Side-chain edits in a nanobody directed at a bacterial ABM domain

An arginine projects from a helix of the target, a bacterial ABM domain-containing protein, with an aspartate on one side and a run of small or nonpolar residues on the other. The binder facing this site is a nanobody. All structures and outcomes here are computed predictions, untested by experiment.

Target sequence: MILVSIKIDVRSAKQKELEQTLAALAGRVRKETGCISSAFYREVENENALCVLEEWATQTDLDAHLESDNFRVLRGAVKLLNGPAEMSFHSVSQTQGEEAVEAARERRASGR

Starting nanobody: EVQLVESGGGLVQAGGSLRLSCVASGITVEDDQMAWYRQPPGNERDWVATIYGDVLLYADSVKGRFTVSRDNAKNTLYLQMNSLEPEDTATYYCWDVDAEIWGQGTLVTVSS

Backbone model:
């Protein structure tokens, strides 16, 4: 699984335009082969920051997405806004749910 | 050299329709990411629609009423505007994202 993080620092005058583009793209990206999830968030403590988080099943699926018209449209919108964008790609070897919380408590209780 | 020329604006009653054209030279509309923007009187330019390949995106305020398309043989981008409202009154611009070129705009006035 590949986790993709795109942080975009956009001055307030342009932020609504980017949000509209992301919202319009959301349904299309979620239908792409291997897209597990795609969502965007506003950073509460930095109102000029938007974060896109995506989960992709395989590197092959992500590579196809990065060459897609959907991704090209996102890049075009970012370019027009003249805001910096920071992309990070994380290879995830393990995903845990809430059981990780109890496992941590058990490790501390046993001296692990 | 690179030029975008909008046309088709005019005065129309609410509920009416218009079709805007953007004729391009020096670029190929089929190959580039193209967009429509509008500038209401006394306001900033707002995004309206984007087309790239098979990606068609619309701002929420025009979704279902406006349709972007192109005629590659004529190197022309279109905006079909239906069910026009007074709030649609603006100068409409076509924008080539890749060449970073605006047209000069065409005025649309929607009377109540």
């Amino acid at each position: 699984m590949i986790l993709v993080s795109i942080k975009i620092d956009v001055r307030s005058a342009k932020q609504k335009e980017l949000e509209q583009t992301l919202a319009a793209l959301a349904g299309r990206v979620r239908k792409e082969t291997g897209c597990i999830s795609s969502a965007f968030y506003r950073e509460v403590e930095n109102e000029n920051a938007l974060c896109v988080l995506e989960e992709w099943a395989t590197q092959t699926d992500l590579d196809a997405h990065l060459e897609s018209d959907n991704f090209r449209v996102l890049r075009g919108a970012v370019k027009l806004l003249n805001g910096p964008a920071e992309m990070s790609f994380h290879s995830v070897s393990q995903t845990q749910g809430e059981e990780a919380v109890e496992a941590a408590r058990e490790r501390r209780a046993s001296g692990r | 050299e690179v030029q975008l020329v909008e046309s088709g604006g005019g005065l129309v009653q609410a509920g009416g329709s218009l079709r805007l054209s953007c004729v391009a030279s020096g670029i190929t509309v089929e190959d580039d990411q193209m967009a429509w923007y509008r500038q209401p009187p006394g306001n900033e330019r707002d995004w309206v629609a984007t087309i790239y390949g098979d990606v068609l995106l619309y701002a929420d305020s025009v979704k279902g009423r406006f349709t972007v398309s192109r005629d590659n043989a004529k190197n022309t981008l279109y905006l079909q505007m239906n069910s026009l409202e007074p709030e649609d009154t603006a100068t409409y611009y076509c924008w080539d994202v890749d060449a970073e070129i605006w047209g000069q705009g065409t005025l649309v006035t929607v009377s109540s």

Numbering runs sequentially along each chain and follows no antibody scheme. At the outset, the nanobody's CDR2 lies across the target's Arg28, Asp69, Arg72 and Val73, while CDR3 reaches Arg72, Gly76, Lys79 and Leu80. Each mutant is made from, and compared with, the best design so far, called the reference. Edited residues always belong to the binder.

(1) Tyr52Leu: predicted binding improves over the reference. In CDR2, the tyrosine rests against the target's Asp69, Arg72 and Val73 and hydrogen bonds to Arg72. Leucine gives up that bond but keeps all three neighbors, so a compact aliphatic group may simply fit better. The binder's Gln33 also moves its hydrogen bond from the backbone of Arg72 to that of Val73. The edit is carried forward.

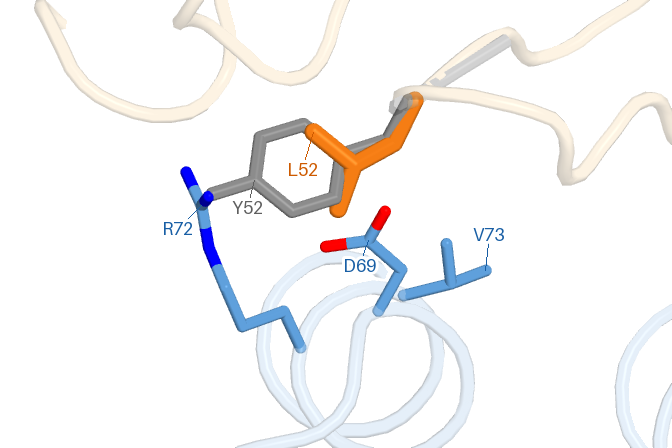
Tyr52Leu beside Asp69, Arg72 and Val73, with the old side chain in gray, the new in orange and target residues in blue. Here and below, any dashes link polar atoms that lie close in one sampled model; some don't hold up in repeat predictions, and the text doesn't count them.

(2) Modelling Leu52Phe suggests much poorer binding to the target. Phenylalanine meets the same three target residues, so the contacts do not explain the loss. A rigid ring may suit this spot poorly, particularly without the hydrogen bond that tyrosine offers. Leucine stays.

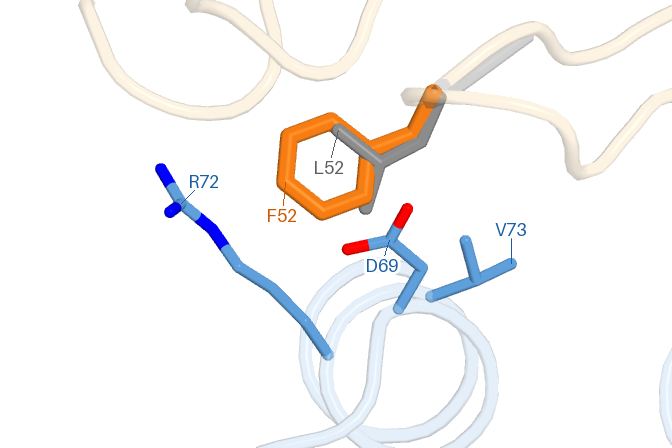
Leu52Phe with the target's Asp69, Arg72 and Val73.

(3) Glu100Leu, in CDR3, has a neutral influence on predicted binding. The glutamate forms a salt bridge with the target's Lys79, which leucine only grazes. That ion pair seems to contribute little, as is common where water competes for the charges. The reference is unchanged.

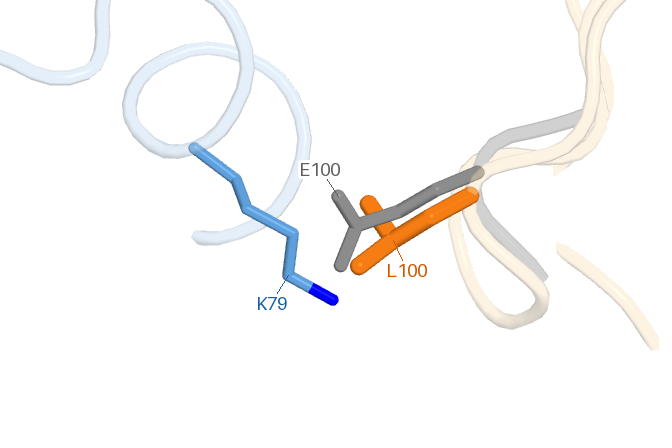
Glu100Leu with the target's Lys79.

(4) Carrying Gly53Arg, the modelled complex appears more stable than the reference. Glycine hardly reaches the target's Asp69, whereas arginine extends from CDR2 to lie against it and form a salt bridge. This pairing presumably outweighs repulsion from the target's nearby Arg72. In the framework, the binder's Glu44 gains a salt bridge to Arg11, and Trp102 meets Leu80. This mutant becomes the reference.

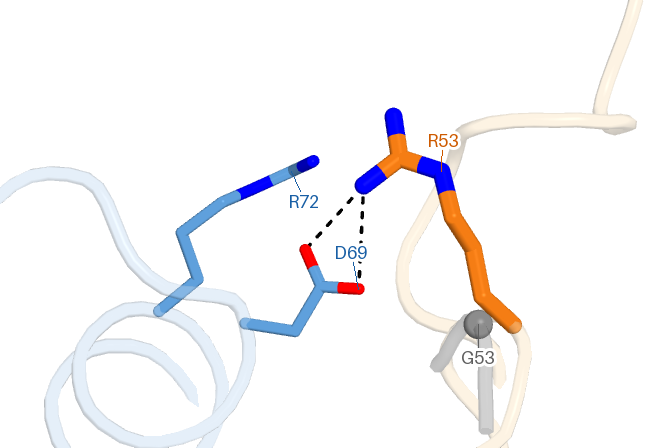
Gly53Arg with the target's Asp69 and Arg72.

(5) Thr50Trp: predicted binding deteriorates sharply. The CDR2 threonine only brushes the target's Val73, while tryptophan spreads over Val73, Gly76, Ala77 and Leu80. However, the binder's Gln33 shifts from Val73 to Arg72, and the Glu44 salt bridge disappears. The indole probably crowds the interface despite its added contacts, and it is discarded.

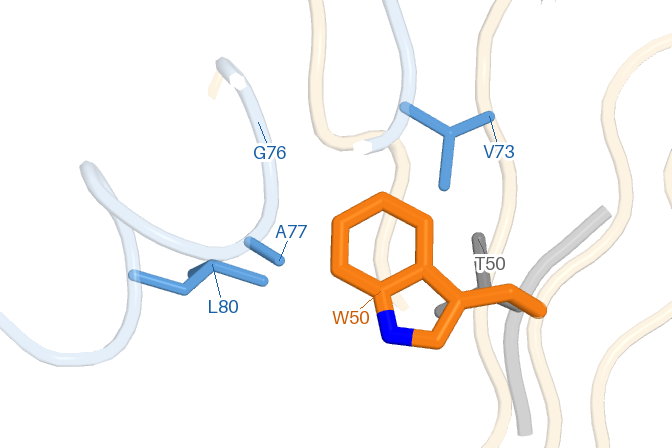
Thr50Trp with the target's Val73, Gly76, Ala77 and Leu80.

(6) The prediction for Asp32Leu suggests poorer binding. This CDR1 aspartate sits at the fringe of the target's Arg72, and leucine finds no lasting partner. The binder's Gln33 again moves its bond to Arg72, and Glu44 loses Arg11. A polar side chain may better suit this position beside a charged residue, so aspartate is retained.

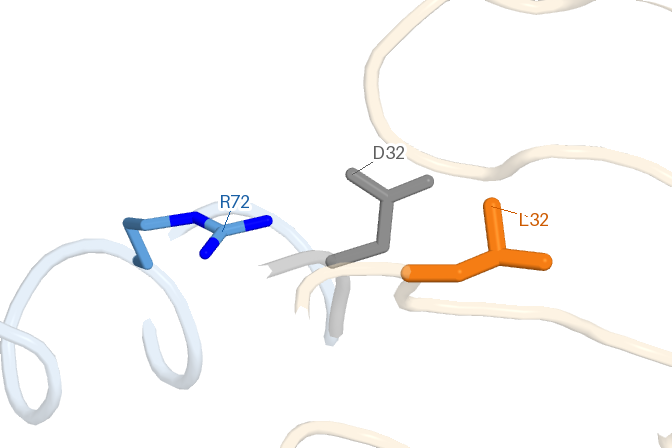
Asp32Leu with the target's Arg72.

(7) Gln33Met + Trp95Tyr, in CDR1 and CDR3, leaves predicted binding about the same. Methionine cannot make glutamine's hydrogen bond to the backbone of the target's Val73, but covers Val73 and Gly76. Tyrosine, like tryptophan, leans on Leu80. Either both edits are tolerated or their effects cancel; neither is adopted.

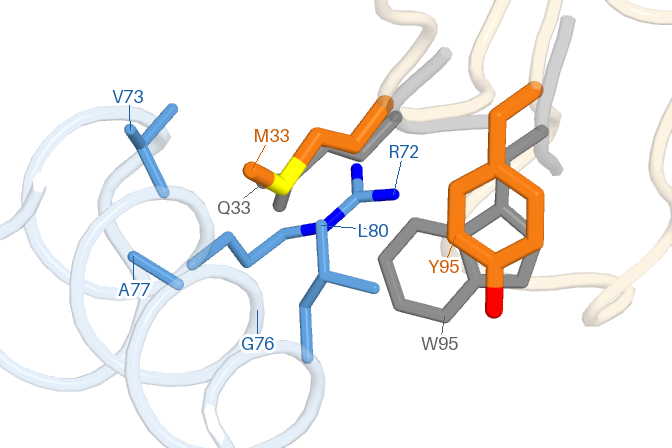
Gln33Met + Trp95Tyr with the target's Arg72, Val73, Gly76, Ala77 and Leu80.

(8) With Arg53Asn + Asp98Glu, the modelled complex appears less stable. Asparagine reduces the salt bridge with the target's Asp69 to a hydrogen bond, while the longer acid in CDR3 still pairs with Arg72. Outlying bonds to Arg11, Gln20 and Lys79 also lapse. The lost charge is a plausible cause, but the edits are not separated, and both are dropped.

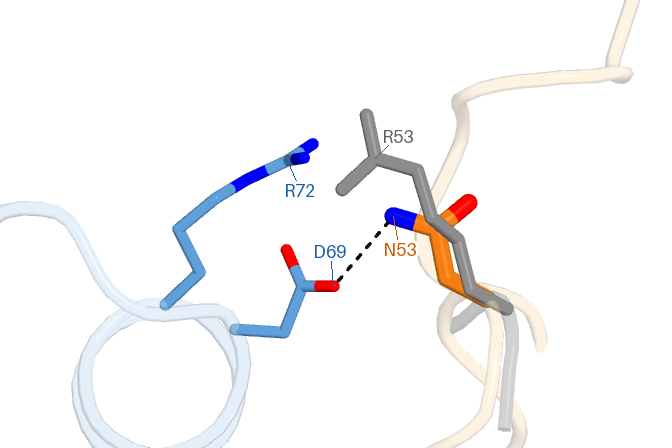
Arg53Asn with the target's Asp69 and Arg72.

(9) Leu52Val + Trp95Phe: predicted binding falls below the reference. The shorter valine keeps the target's Arg72 but loses Asp69 and Val73, while phenylalanine still meets Leu80. The binder's Gln33 also loses its bond to Val73. Insufficient reach at position 52 would explain this, although the smaller ring at 95 may contribute. The reference stands.

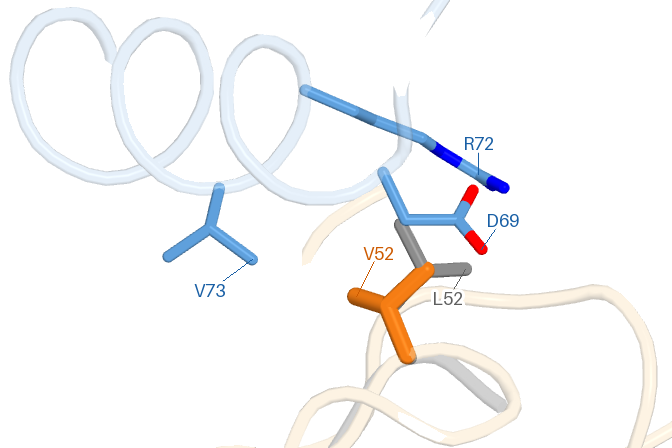
Leu52Val with the target's Asp69, Arg72 and Val73.

(10) Modelling Ala59Asp suggests weaker binding. Both side chains at this CDR2 position only skim the target's Gln20, so the new charge gains no partner. Nearby, the binder's Asp60 loses a backbone hydrogen bond to Gln20 and Leu57 leaves Leu25, suggesting that the carboxylate unsettles this stretch. Alanine is kept.

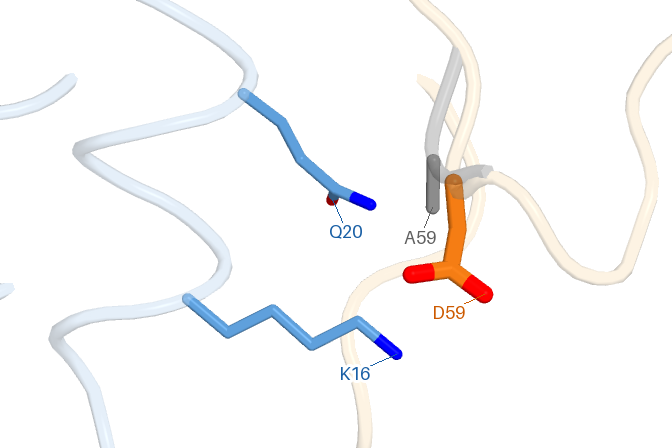
Ala59Asp with the target's Lys16 and Gln20.

(11) Asp31Asn, in CDR1, has little influence on predicted binding. Both residues hydrogen bond to the target's Arg72 through their backbone, so the negative charge seems dispensable when a similar polar group replaces it. The edit is not taken up.

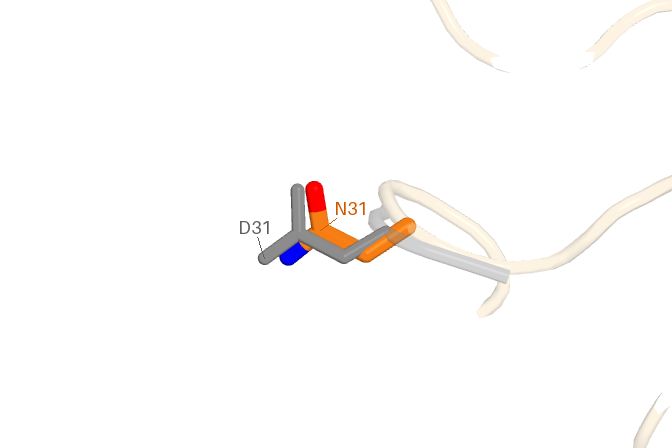
Asp31Asn, with no target residue close enough to be drawn.

(12) Carrying Asp32Glu, the modelled complex appears as stable as the reference. The extra methylene leaves the acid still at the margin of the target's Arg72, with no new bond. Aspartate remains.

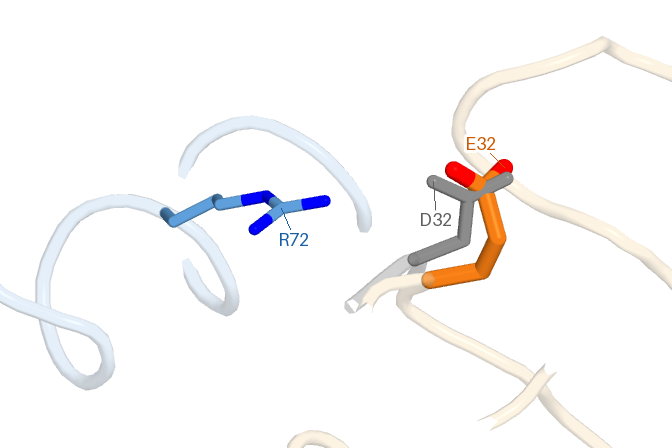
Asp32Glu with the target's Arg72.

(13) Leu52Met: predicted binding deteriorates. Methionine preserves the contacts with the target's Asp69, Arg72 and Val73, which therefore offer no explanation, although the binder's Trp102 leaves Leu80. A flexible, unbranched chain may fill the space less snugly. Leucine is retained.

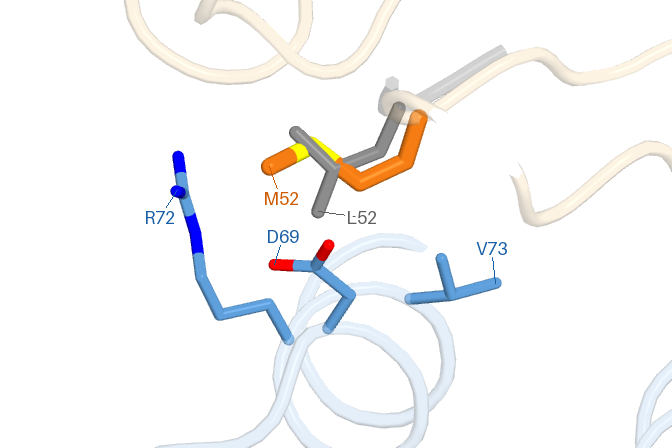
Leu52Met with the target's Asp69, Arg72 and Val73.

(14) The prediction for Leu57Ile + Val97His suggests better binding. In CDR2, isoleucine trades leucine's contact with the target's Leu25 for Thr21 and Ala24. In CDR3, valine touches Gly76 and bonds through its backbone to Lys79, whereas histidine hydrogen bonds to the backbone of Gly76 and rests against Leu80. Glycine leaves the helix backbone accessible, which may suit a polar ring. Either edit could be responsible, and both are carried forward.

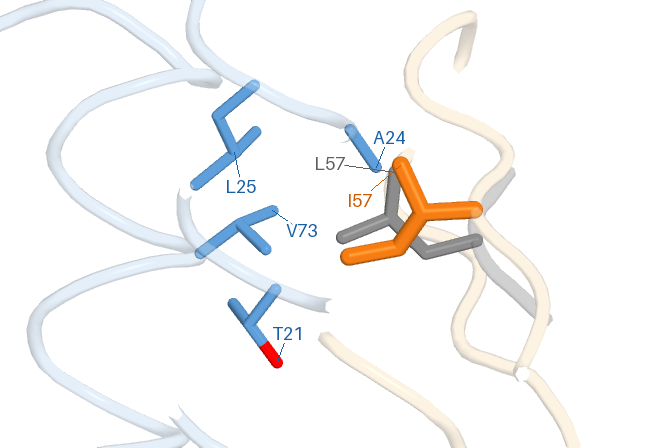
Leu57Ile with the target's Thr21, Ala24, Leu25 and Val73.

(15) Asp32Gln + Asp54Glu, in CDR1 and CDR2, is neutral for predicted binding. Before and after, these positions lie only at the edge of the target's Arg72 and Arg28, respectively. Position 32 thus seems to accept a polar residue without a charge. The reference is unchanged.

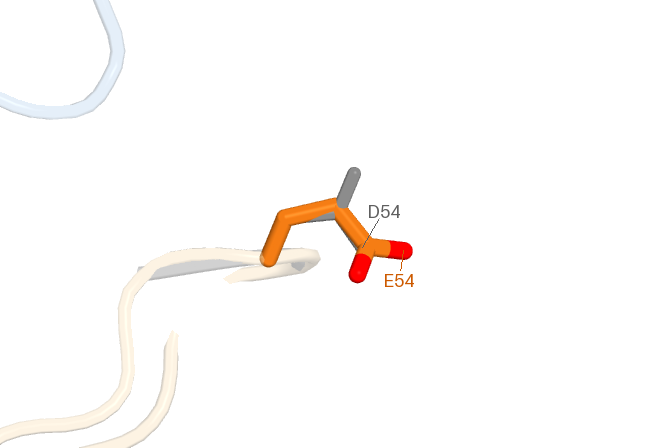
Asp54Glu, with no target residue close enough to be drawn.

(16) With Asp54Glu + Ile57Leu, the modelled complex appears less stable. Glutamate stays peripheral to the target's Arg28. Leucine keeps Ala24 but exchanges Thr21 for Leu25, and the binder's Asp60 loses its hold on Gln20. Since Asp54Glu appears harmless in the preceding pair, suspicion falls on position 57, where isoleucine's branching may fit the helix better. Neither edit is kept.

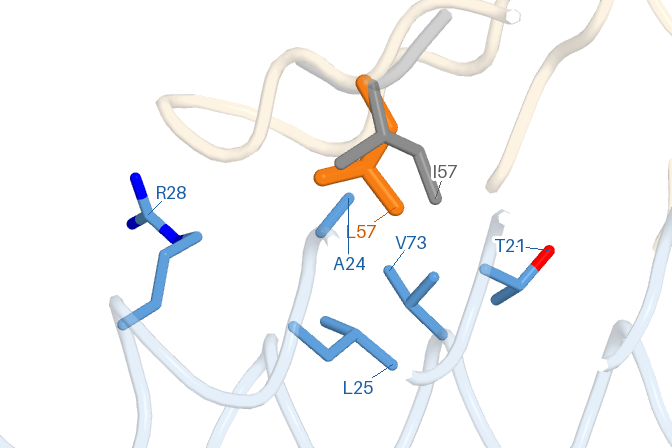
Ile57Leu with the target's Thr21, Ala24, Leu25, Arg28 and Val73.

(17) Asp31Leu: predicted binding deteriorates greatly. The backbone hydrogen bond to the target's Arg72 vanishes, and the nanobody shifts on the target. Its Gln33 loses Val73 and Tyr37 no longer lies against Glu17, while new contacts form at Lys16 and Glu17. Because asparagine is tolerated here, a small polar side chain may be what holds CDR1 in shape. The edit is rejected.

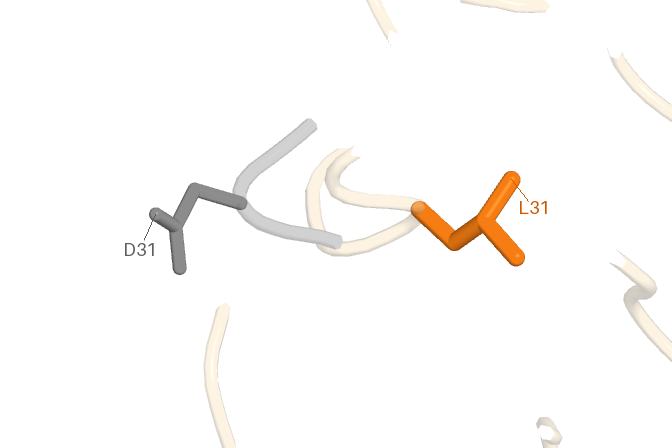
Asp31Leu, with the old binder laid onto the new pose and no target residue close enough to be drawn.

The best design overall is mutant 14, which carries Tyr52Leu + Gly53Arg + Leu57Ile + Val97His. It is predicted to bind far better than the starting nanobody, and its interface is modelled with confidence.

Final nanobody: EVQLVESGGGLVQAGGSLRLSCVASGITVEDDQMAWYRQPPGNERDWVATILRDVLIYADSVKGRFTVSRDNAKNTLYLQMNSLEPEDTATYYCWDHDAEIWGQGTLVTVSS

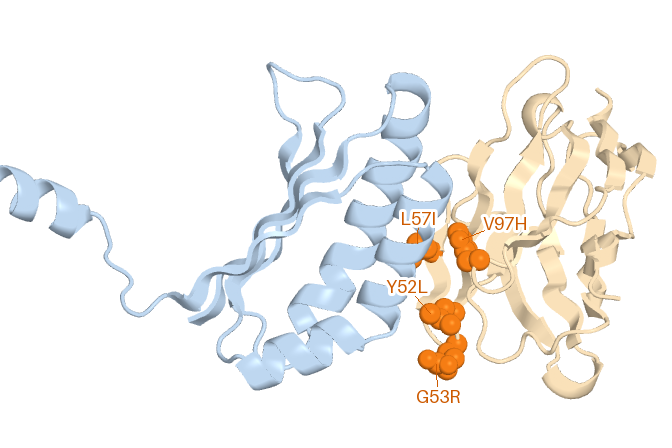
The final complex, with the target in pale blue, the binder in pale orange and side chains that differ from the start as orange spheres.

The predictions favor a binder that fits closely around the target's Asp69, Arg72 and Val73, with leucine at position 52 and arginine at 53 to pair with Asp69. Isoleucine at 57, against Thr21 and Ala24, is favored together with histidine at 97, against Gly76 and Leu80. The modelled interface also rests on an acid at 98 facing Arg72, an aromatic residue at 95 on Leu80, and the framework's Tyr37 and Trp47 against Glu17, though their necessity is untested. Positions 31 and 32 appear to need polarity more than charge, and the salt bridge from position 100 seems optional. The predictions discourage aromatic rings or methionine at 52, tryptophan at 50, aspartate at 59, and leucine at 31 or 32.